Fitting a nanobody to a loop on a phasin protein

A loop poses a chemical problem: its backbone offers polar groups that need partners once water is displaced, while its side chains may be greasy or charged. The site on this phasin protein combines such a loop with neighboring helices, and the binder is a nanobody.

Target sequence: MALDLTHTASIFKTDILSAVKNVTSKDLPAAAGFAQSQLQSLAQQSALVAGMIEANAFTPAEQIFYLDGLEQMAKGFAQTVIQVIEIEIEKLINAVVSAIYDAINSVAGVALVAPRVTA

Starting nanobody: QVQLVESGGGLVQAGGSLRLSCAASGRTLDDYAIGWFRQAQGKEREFVATIIWYDGYTYYTNSVKGRFTISRDDATNTVYLQMNSLKPEDTAIYYCAALEVTRPGTRISADTMDYWGQGTQVTVSS

The predicted pose of the binder on its target:
């Protein structure tokens, strides 16, 4: 089934915000406009990537390329968030990336191994 | 070479529980995803659940979330699949399988696994 990208993007936005809340105990402030814009872009791109994976539309090399892109966007988002919420950036990156992969796996019905940094 | 030996299959009534075991040997498992696939009669082998050995992170197919739990025991190099609330649709041969995870984005699927066990039958009667 083709995914509803608008609805799927709202799932990613919710899941990413929940991951931020879970590791920081804080909500991302609405006034953090650049971080909010990055979140929206990351959620929309994550939904597109999930839809392409669900449709089996990527070659293996394309899938790697776009998943790497999502990771870079997540890192950029984390860099902005740490300016308004105190947290170790690696902890935040892991939480956001894990939330994105969990949502991709759930909505696309696949089992992709997320990048994880451990001690 | 990783060798995988399954046990714990059998016949069970719907709503019942079983615990499958998979003993792994042959090398260190730190970089491996080890878990379970199943194959119902007339169907392709499908992913059920896996655990990443190093950090204990788990993956489940949607149809078993909330009912099945995968776990590991480091001391015995054994992976367990606790199957609760079993349904007739869970009837299949269950295979233990292992995959070396070499990069992020590695796909866990029947055609990517490096090593397989011999399989154990699980039958859920209505």
């Amino acid at each position: 089934m083709a995914l509803d990208l608008t609805h799927t993007a709202s799932i990613f936005k919710t899941d990413i915000l929940s991951a931020v809340k879970n590791v920081t105990s804080k909500d991302l402030p609405a006034a953090a406009g650049f971080a909010q814009s990055q979140l929206q872009s990351l959620a929309q791109q994550s939904a597109l990537v999930a839809g392409m994976i669900e449709a089996n539309a990527f070659t293996p090399a394309e899938q790697i390329f776009y998943l790497d892109g999502l990771e870079q966007m997540a890192k950029g988002f984390a860099q902005t968030v740490i300016q308004v919420i105190e947290i170790e950036i690696e902890k935040l990156i892991n939480a956001v990336v894990s939330a994105i992969y969990d949502a991709i796996n759930s909505v696309a019905g696949v089992a992709l191994v997320a990048p994880r940094v451990t001690a | 070479q990783v060798q995988l030996v399954e046990s714990g299959g059998g016949l069970v009534q719907a709503g019942g529980s079983l615990r499958l075991s998979c003993a792994a040997s042959g090398r260190t498992l730190d970089d491996y995803a080890i878990g379970w696939f199943r194959q119902a009669q007339g169907k392709e082998r499908e992913f059920v659940a896996t655990i990443i050995w190093y950090d204990g992170y788990t993956y489940y197919t949607n149809s078993v979330k909330g009912r099945f739990t995968i776990s590991r025991d480091d001391a015995t190099n054994t992976v367990y699949l606790q199957m609760n609330s079993l349904k007739p649709e869970d009837t299949a041969i269950y295979y233990c399988a292992a995959l070396e995870v070499t990069r992020p984005g590695t796909r866990i699927s029947a055609d990517t696994m490096d090593y397989w066990g011999q399989g154990t039958q699980v039958t859920v009667s209505s």

Numbering runs sequentially along each chain, with no antibody scheme. Every structure and outcome here is computed, and none has been checked by experiment. Each candidate makes replacements in the running best and is compared with it.

Candidate 1 makes Y54L in CDR2 and T106Y in CDR3. The binder's Tyr54 touches target Thr118, while its Thr106 rests against target Val113 and hydrogen-bonds to it, backbone to backbone. True or false: these replacements would favor binding.

Prediction: False; they would disfavor it. No reliable pose emerges, so contacts cannot explain the loss. The starting design stays.

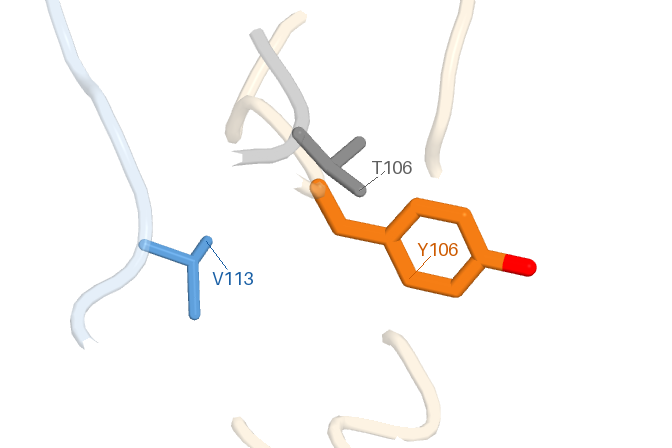
T106Y beside target Val113, with the old side chain gray, the new one orange and the target blue. Only one of the repeated predictions is pictured each time, with dashes for its possible hydrogen bonds; the text follows the consensus of the predictions, so the two can differ.

Candidate 2 makes P104Y and I108L in CDR3. Binder Pro104 lies against target Pro115, and binder Ile108 touches target Val113 and pairs backbones with Ala111. In what direction, if any, would binding move?

Prediction: No direction; it stays about level. The pose shifts, with Tyr104 reaching target Gln63 and Ile64, and Leu108 touching Val110 and Ala111. These gains may offset lost contacts with Val113. Neither replacement is kept.

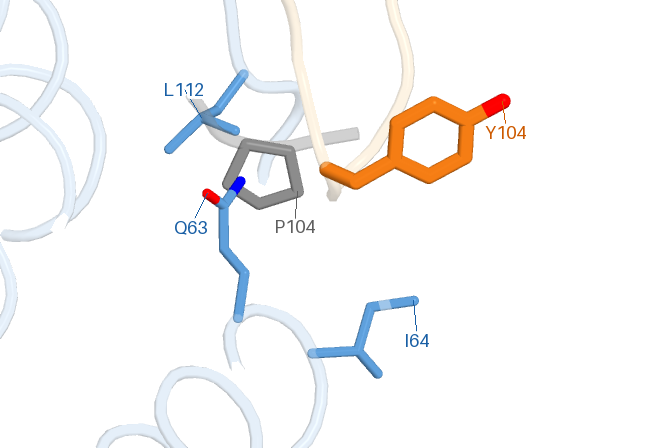
P104Y near target Gln63, Ile64 and Leu112, with the old binder laid onto the new pose.

Candidate 3 makes T106I and I108M. Both old residues touch target Val113 and bond to the loop's backbone. Is binding impaired?

Prediction: Not at all; it is greatly enhanced. The backbone bonds survive, Ile106 meets Val113, and Met108 lies across both Ala111 and Val113. Fuller nonpolar cover of this greasy patch probably helps, though the credit cannot be divided. This becomes the running best.

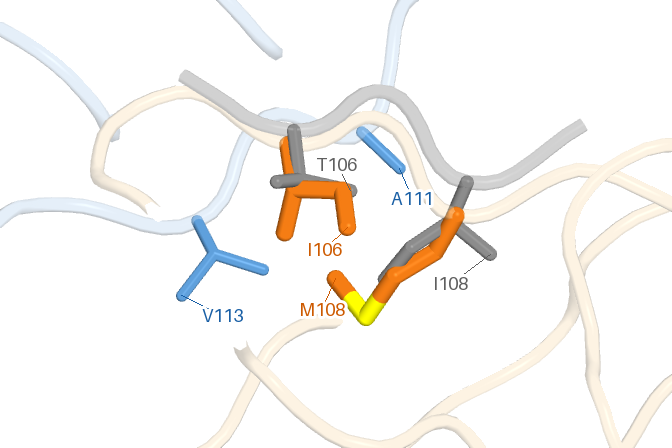
T106I and I108M with target Ala111 and Val113.

Candidate 4 makes Y59F and P104F. In CDR2, binder Tyr59 leans on target Val113 and hydrogen-bonds to the backbone of Ala114; binder Pro104 meets target Pro115. Is this pair harmful or helpful?

Prediction: Very harmful, apparently, and the pair is dropped. The pose is uncertain. Phenylalanine lacks tyrosine's hydrogen-bonding hydroxyl, which may matter, but either replacement could be responsible.

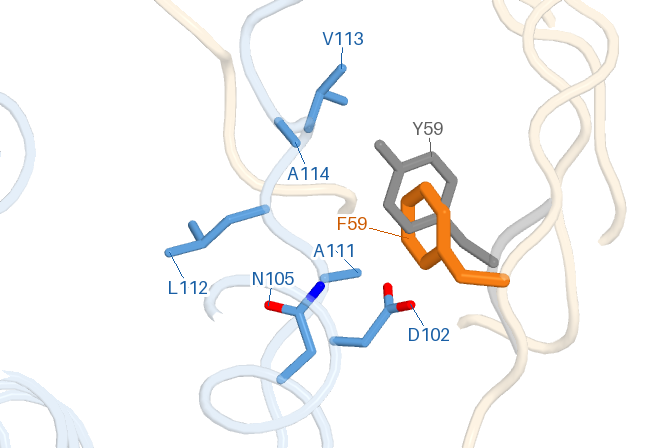
Y59F near target Val113 and Ala114, with the variant laid onto the earlier design's pose.

Candidate 5 makes Y57K, P104S and M108V. In CDR2, binder Tyr57 touches the target's helical Ser98 and Asp102, hydrogen-bonding to the latter. Binder Pro104 meets target Pro115, and binder Met108 covers Ala111 and Val113. True or false: these would favor binding.

Prediction: False; they would disfavor it, and none is kept. Lys57 forms a salt bridge with Asp102 and bonds to Ser98, while Ser104 still meets Pro115. However, Val108 misses Val113, and binder Tyr59 loses Val113 and Ala114. The looser hold on the loop may outweigh the new charge pair.

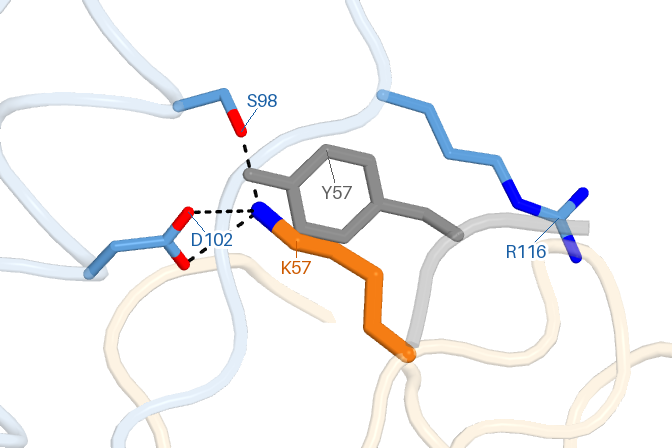
Y57K with target Ser98, Asp102 and Arg116.

Candidate 6 makes V101L and M108W in CDR3, where both old residues touch target Val113. Which way, if any, would binding move?

Prediction: Sharply downward, leaving the running best unchanged. No trustworthy pose is found. Two larger side chains may crowd the same small patch.

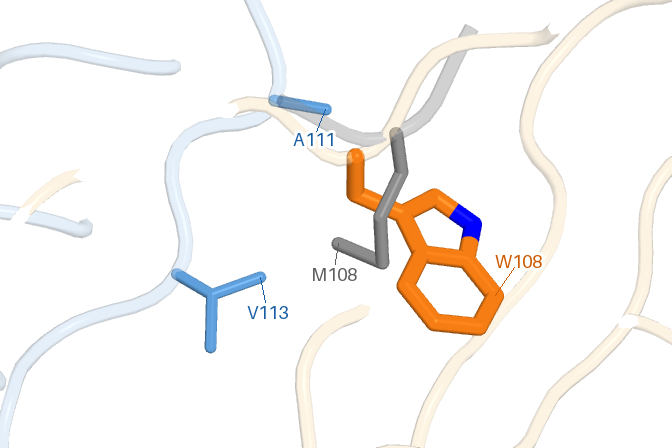
M108W beside target Ala111 and Val113.

Candidate 7 makes V101I and R107N in CDR3. Binder Val101 touches target Val113, and binder Arg107 lies along target Leu112. Does binding suffer?

Prediction: Not at all; it improves. Ile101 and Asn107 retain those contacts, and Asn107 adds a hydrogen bond to the backbone of target Ala111. A short amide seems suited to that exposed backbone, although isoleucine's extra carbon may also contribute. Both are carried forward.

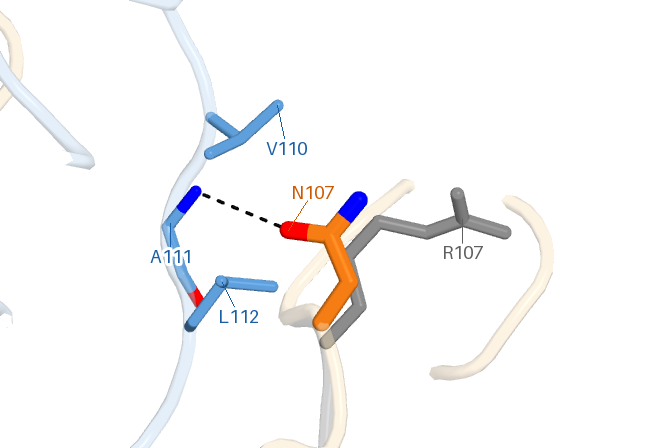
R107N with target Val110, Ala111 and Leu112.

Candidate 8 makes P104Y and N107Y. Binder Pro104 rests on target Pro115, while binder Asn107 engages Ala111 and Leu112. Are these replacements harmful or helpful?

Prediction: Strongly harmful, apparently, with no dependable pose. Tyr104 is tolerated in candidate 2, which casts some suspicion on Tyr107, though the surrounding sequence differs. Both are discarded.

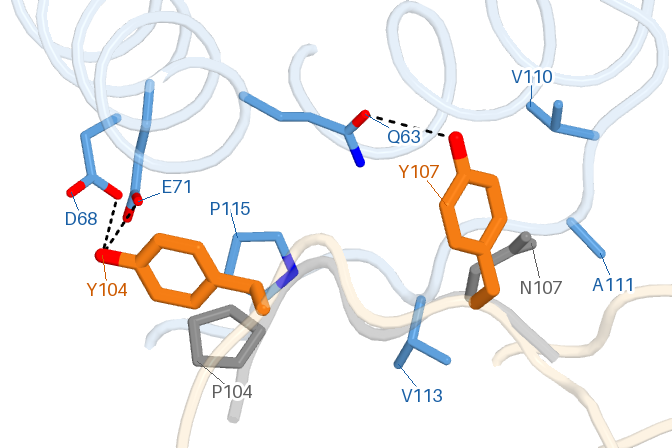
P104Y and N107Y near target Gln63, Ala111, Val113 and Pro115.

Candidate 9 makes T102P, R103Y and I106V in CDR3. Binder Thr102 has no consistent partner, Arg103 only grazes target Ile64, and Ile106 holds target Val113 by side chain and backbone. True or false: this set would favor binding.

Prediction: True, and it becomes the running best. Val106 keeps the same hold, while Pro102 and Tyr103 make no lasting contact. The contacts do not explain the gain; proline might stiffen CDR3 in a useful shape.

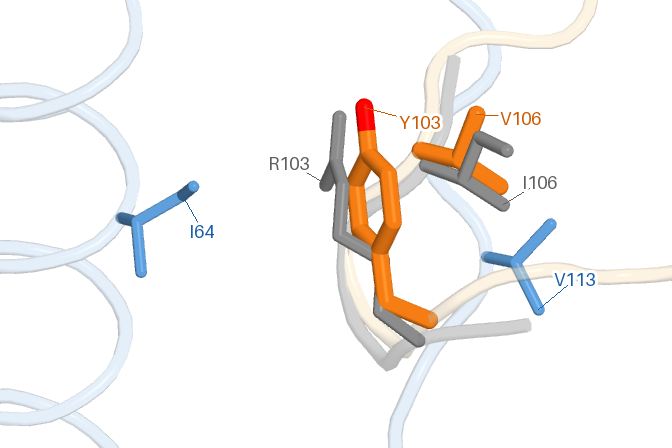
I106V and R103Y with target Ile64 and Val113.

Candidate 10 makes Y54E and I101V. Binder Tyr54 now rests against target Arg116, and binder Ile101 against Val113. In what direction, if any, would binding go?

Prediction: Downward, so the running best stands. Neither new residue keeps a stable contact. Glutamate forms no salt bridge despite arginine's opposite charge, and the shorter valine seems to fall short of Val113 in this design.

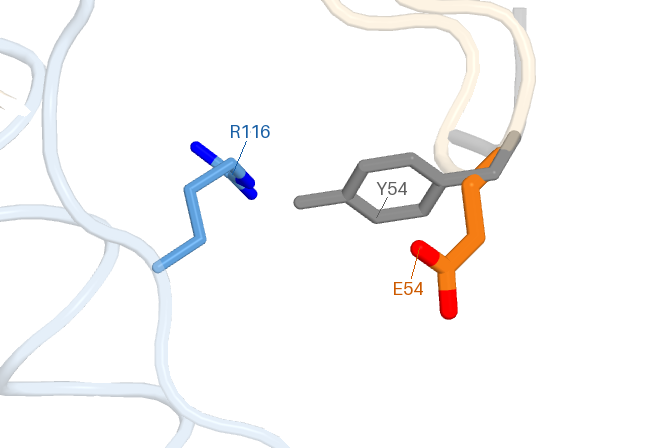
Y54E beside target Arg116.

Candidate 11 makes N107R and M108V. Both old residues bond to the backbone of target Ala111; Asn107 also touches Leu112, and Met108 covers Ala111 and Val113. Is binding impaired?

Prediction: Yes, severely, and the pair is rejected. Arg107 touches Val110 and Leu112 but lacks asparagine's bond, while Val108 retains only its backbone bond. Binder Tyr59 also loses Val113 and Ala114, suggesting that these neighbors grip the loop together.

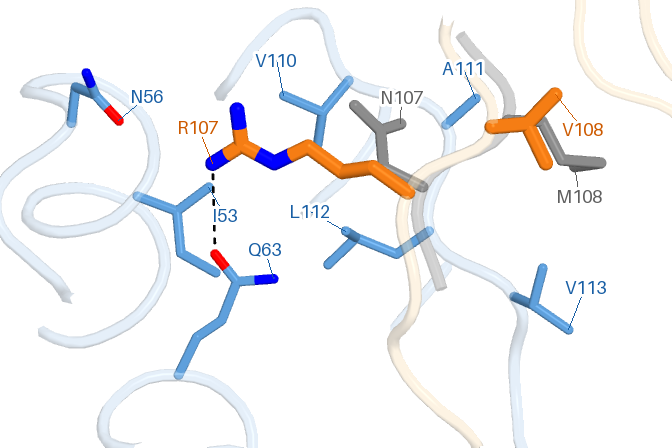
N107R and M108V along target Val110, Ala111, Leu112 and Val113.

Candidate 12 makes Y54S and M108W. Binder Tyr54 contacts target Arg116, and binder Met108 spans Ala111 and Val113. Would this harm or help?

Prediction: It would harm greatly, it appears, and nothing is kept. As in candidate 6, a design with Trp108 finds no credible pose. Its rigid rings may be too bulky, though it never appears as the sole replacement.

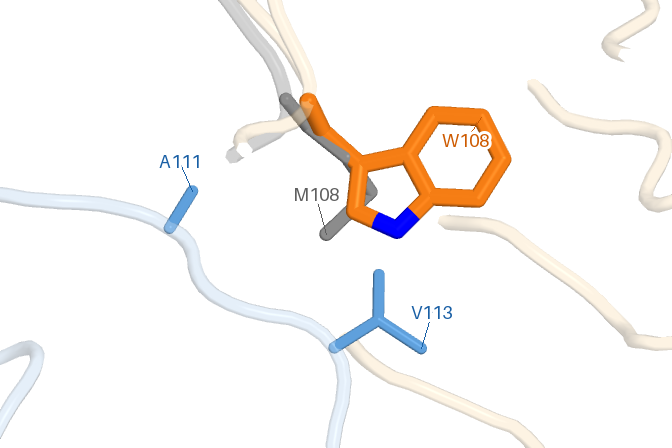
M108W with target Ala111 and Val113.

Candidate 13 makes Y59I, G105P and V106I. Binder Tyr59 engages target Val113 and Ala114. In CDR3, Gly105 and Val106 both pair backbones with Val113, which Val106 also touches with its side chain. True or false: these would favor binding.

Prediction: False; they would strongly disfavor it. Ile59 touches Ala111 and Val113 without bonding to Ala114, and Ile106 keeps only its backbone bond. Pro105 meets target Leu67 and Tyr101 but loses the pairing with Val113, plausibly because proline has no backbone NH. The running best remains.

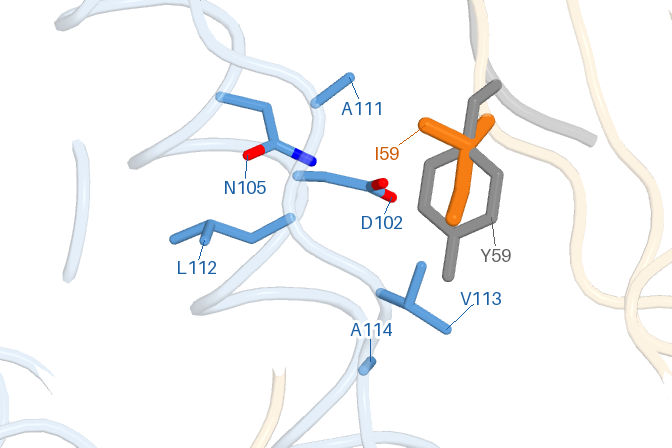
Y59I near target Ala111, Val113 and Ala114.

Candidate 14 makes Y57S, N107R and M108V. Binder Tyr57 contacts target Ser98 and Asp102, while Asn107 and Met108 hold the stretch from Ala111 to Val113. Which way, if any, would binding shift?

Prediction: Downward, so these are set aside. Ser57 has no regular partner, and Arg107 and Val108 behave as in candidate 11. That candidate fares worse despite keeping Tyr57, which suggests the loss comes mainly from positions 107 and 108.

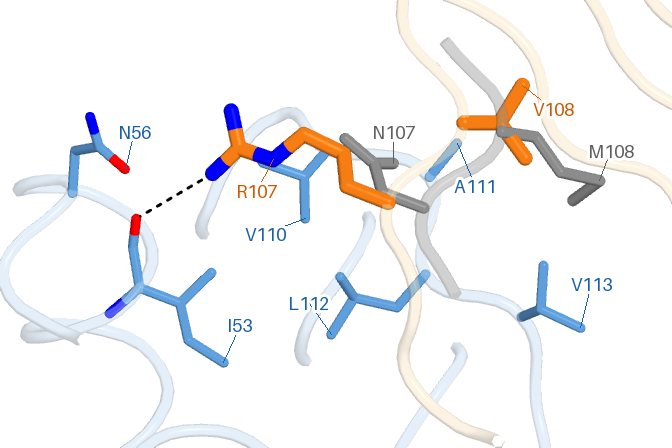
N107R and M108V beside target Val110, Ala111, Leu112 and Val113.

Candidate 15 makes D55E, V106M and N107M. In CDR2, binder Asp55 forms a salt bridge with target Arg116; binder Val106 holds Val113, and Asn107 engages Ala111 and Leu112. Is binding weakened?

Prediction: Yes, greatly, and none is adopted. The pose moves. Glu55 preserves the salt bridge, but Met106 loses side-chain contact with Val113, and Met107 touches Val110 and Leu112 without bonding to Ala111. The longer chains may unseat the loop, as binder Tyr59 also loses Val113 and Ala114.

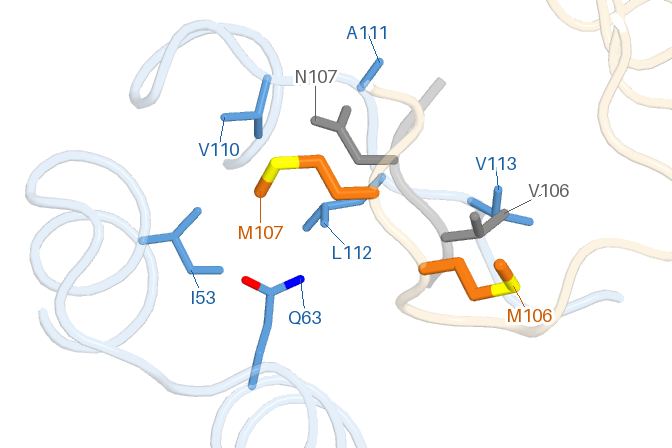
N107M and V106M near target Val110, Ala111, Leu112 and Val113.

Candidate 16 makes P104R and G105R. Binder Pro104 meets target Pro115, and binder Gly105 pairs backbones with Val113. Is the change harmful or helpful?

Prediction: Very harmful, apparently, so it is dropped. No convincing pose results. Two long, charged side chains may fit poorly where CDR3 closely approaches the target's backbone.

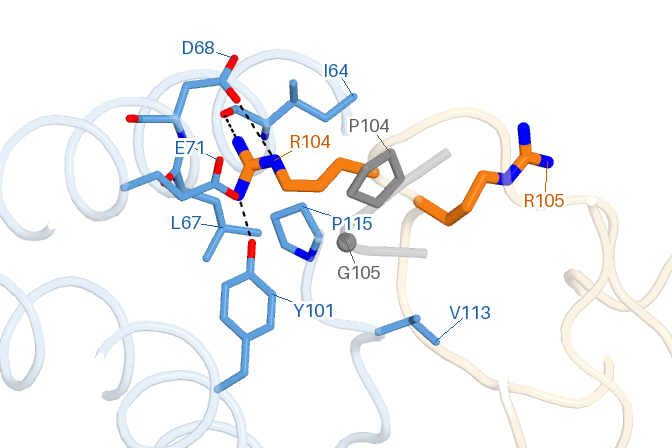
G105R and P104R near target Ile64, Leu67, Val113 and Pro115.

Candidate 17 makes I101V and P104L. Binder Ile101 touches target Val113, and binder Pro104 touches Pro115. True or false: this pair would favor binding.

Prediction: False; it would disfavor binding heavily, and the running best holds. The pose is unresolved, so the cause is unclear, though losing proline's constraint could alter the shape of CDR3.

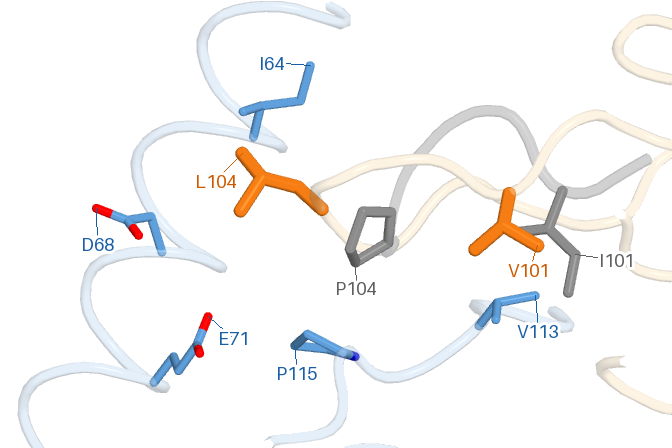
P104L and I101V near target Ile64, Val113 and Pro115.

The overall best is candidate 9, with a confidently modelled interface and far better predicted binding than the start. It differs from the start by V101I, T102P, R103Y, T106V, R107N and I108M.

Final nanobody: QVQLVESGGGLVQAGGSLRLSCAASGRTLDDYAIGWFRQAQGKEREFVATIIWYDGYTYYTNSVKGRFTISRDDATNTVYLQMNSLKPEDTAIYYCAALEIPYPGVNMSADTMDYWGQGTQVTVSS

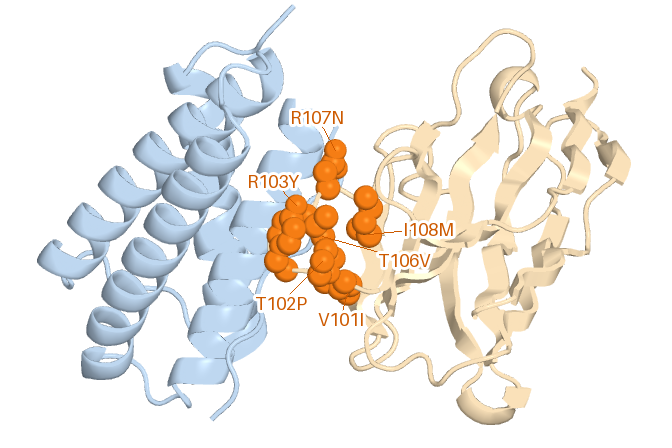
The whole final complex, with the target pale blue, the binder pale orange and side chains that differ from the start as orange spheres.

The predictions favor a binder that pairs backbones with the target's Ala111 and Val113 and surrounds them with moderately sized nonpolar side chains. In this nanobody, that means isoleucine at 101, glycine at 105, valine or isoleucine at 106 and flexible methionine at 108. Asn107 and Tyr59 supply further hydrogen bonds to the loop's backbone, and Pro104 meets target Pro115.

Around this core, the favored design sets Tyr54 and acidic Asp55 against target Arg116, and Tyr57 against Ser98 and Asp102. Framework residues Phe47 and Asn62 meet target Ala111 and Ser106, respectively.

The predictions argue against tryptophan or valine at 108, large side chains at 106 or 107, replacing Tyr59 or Gly105, and trading loop contacts for a salt bridge elsewhere. No replacement of Pro104 appears in an improved design. Because every candidate combines replacements, each single-position preference remains an inference.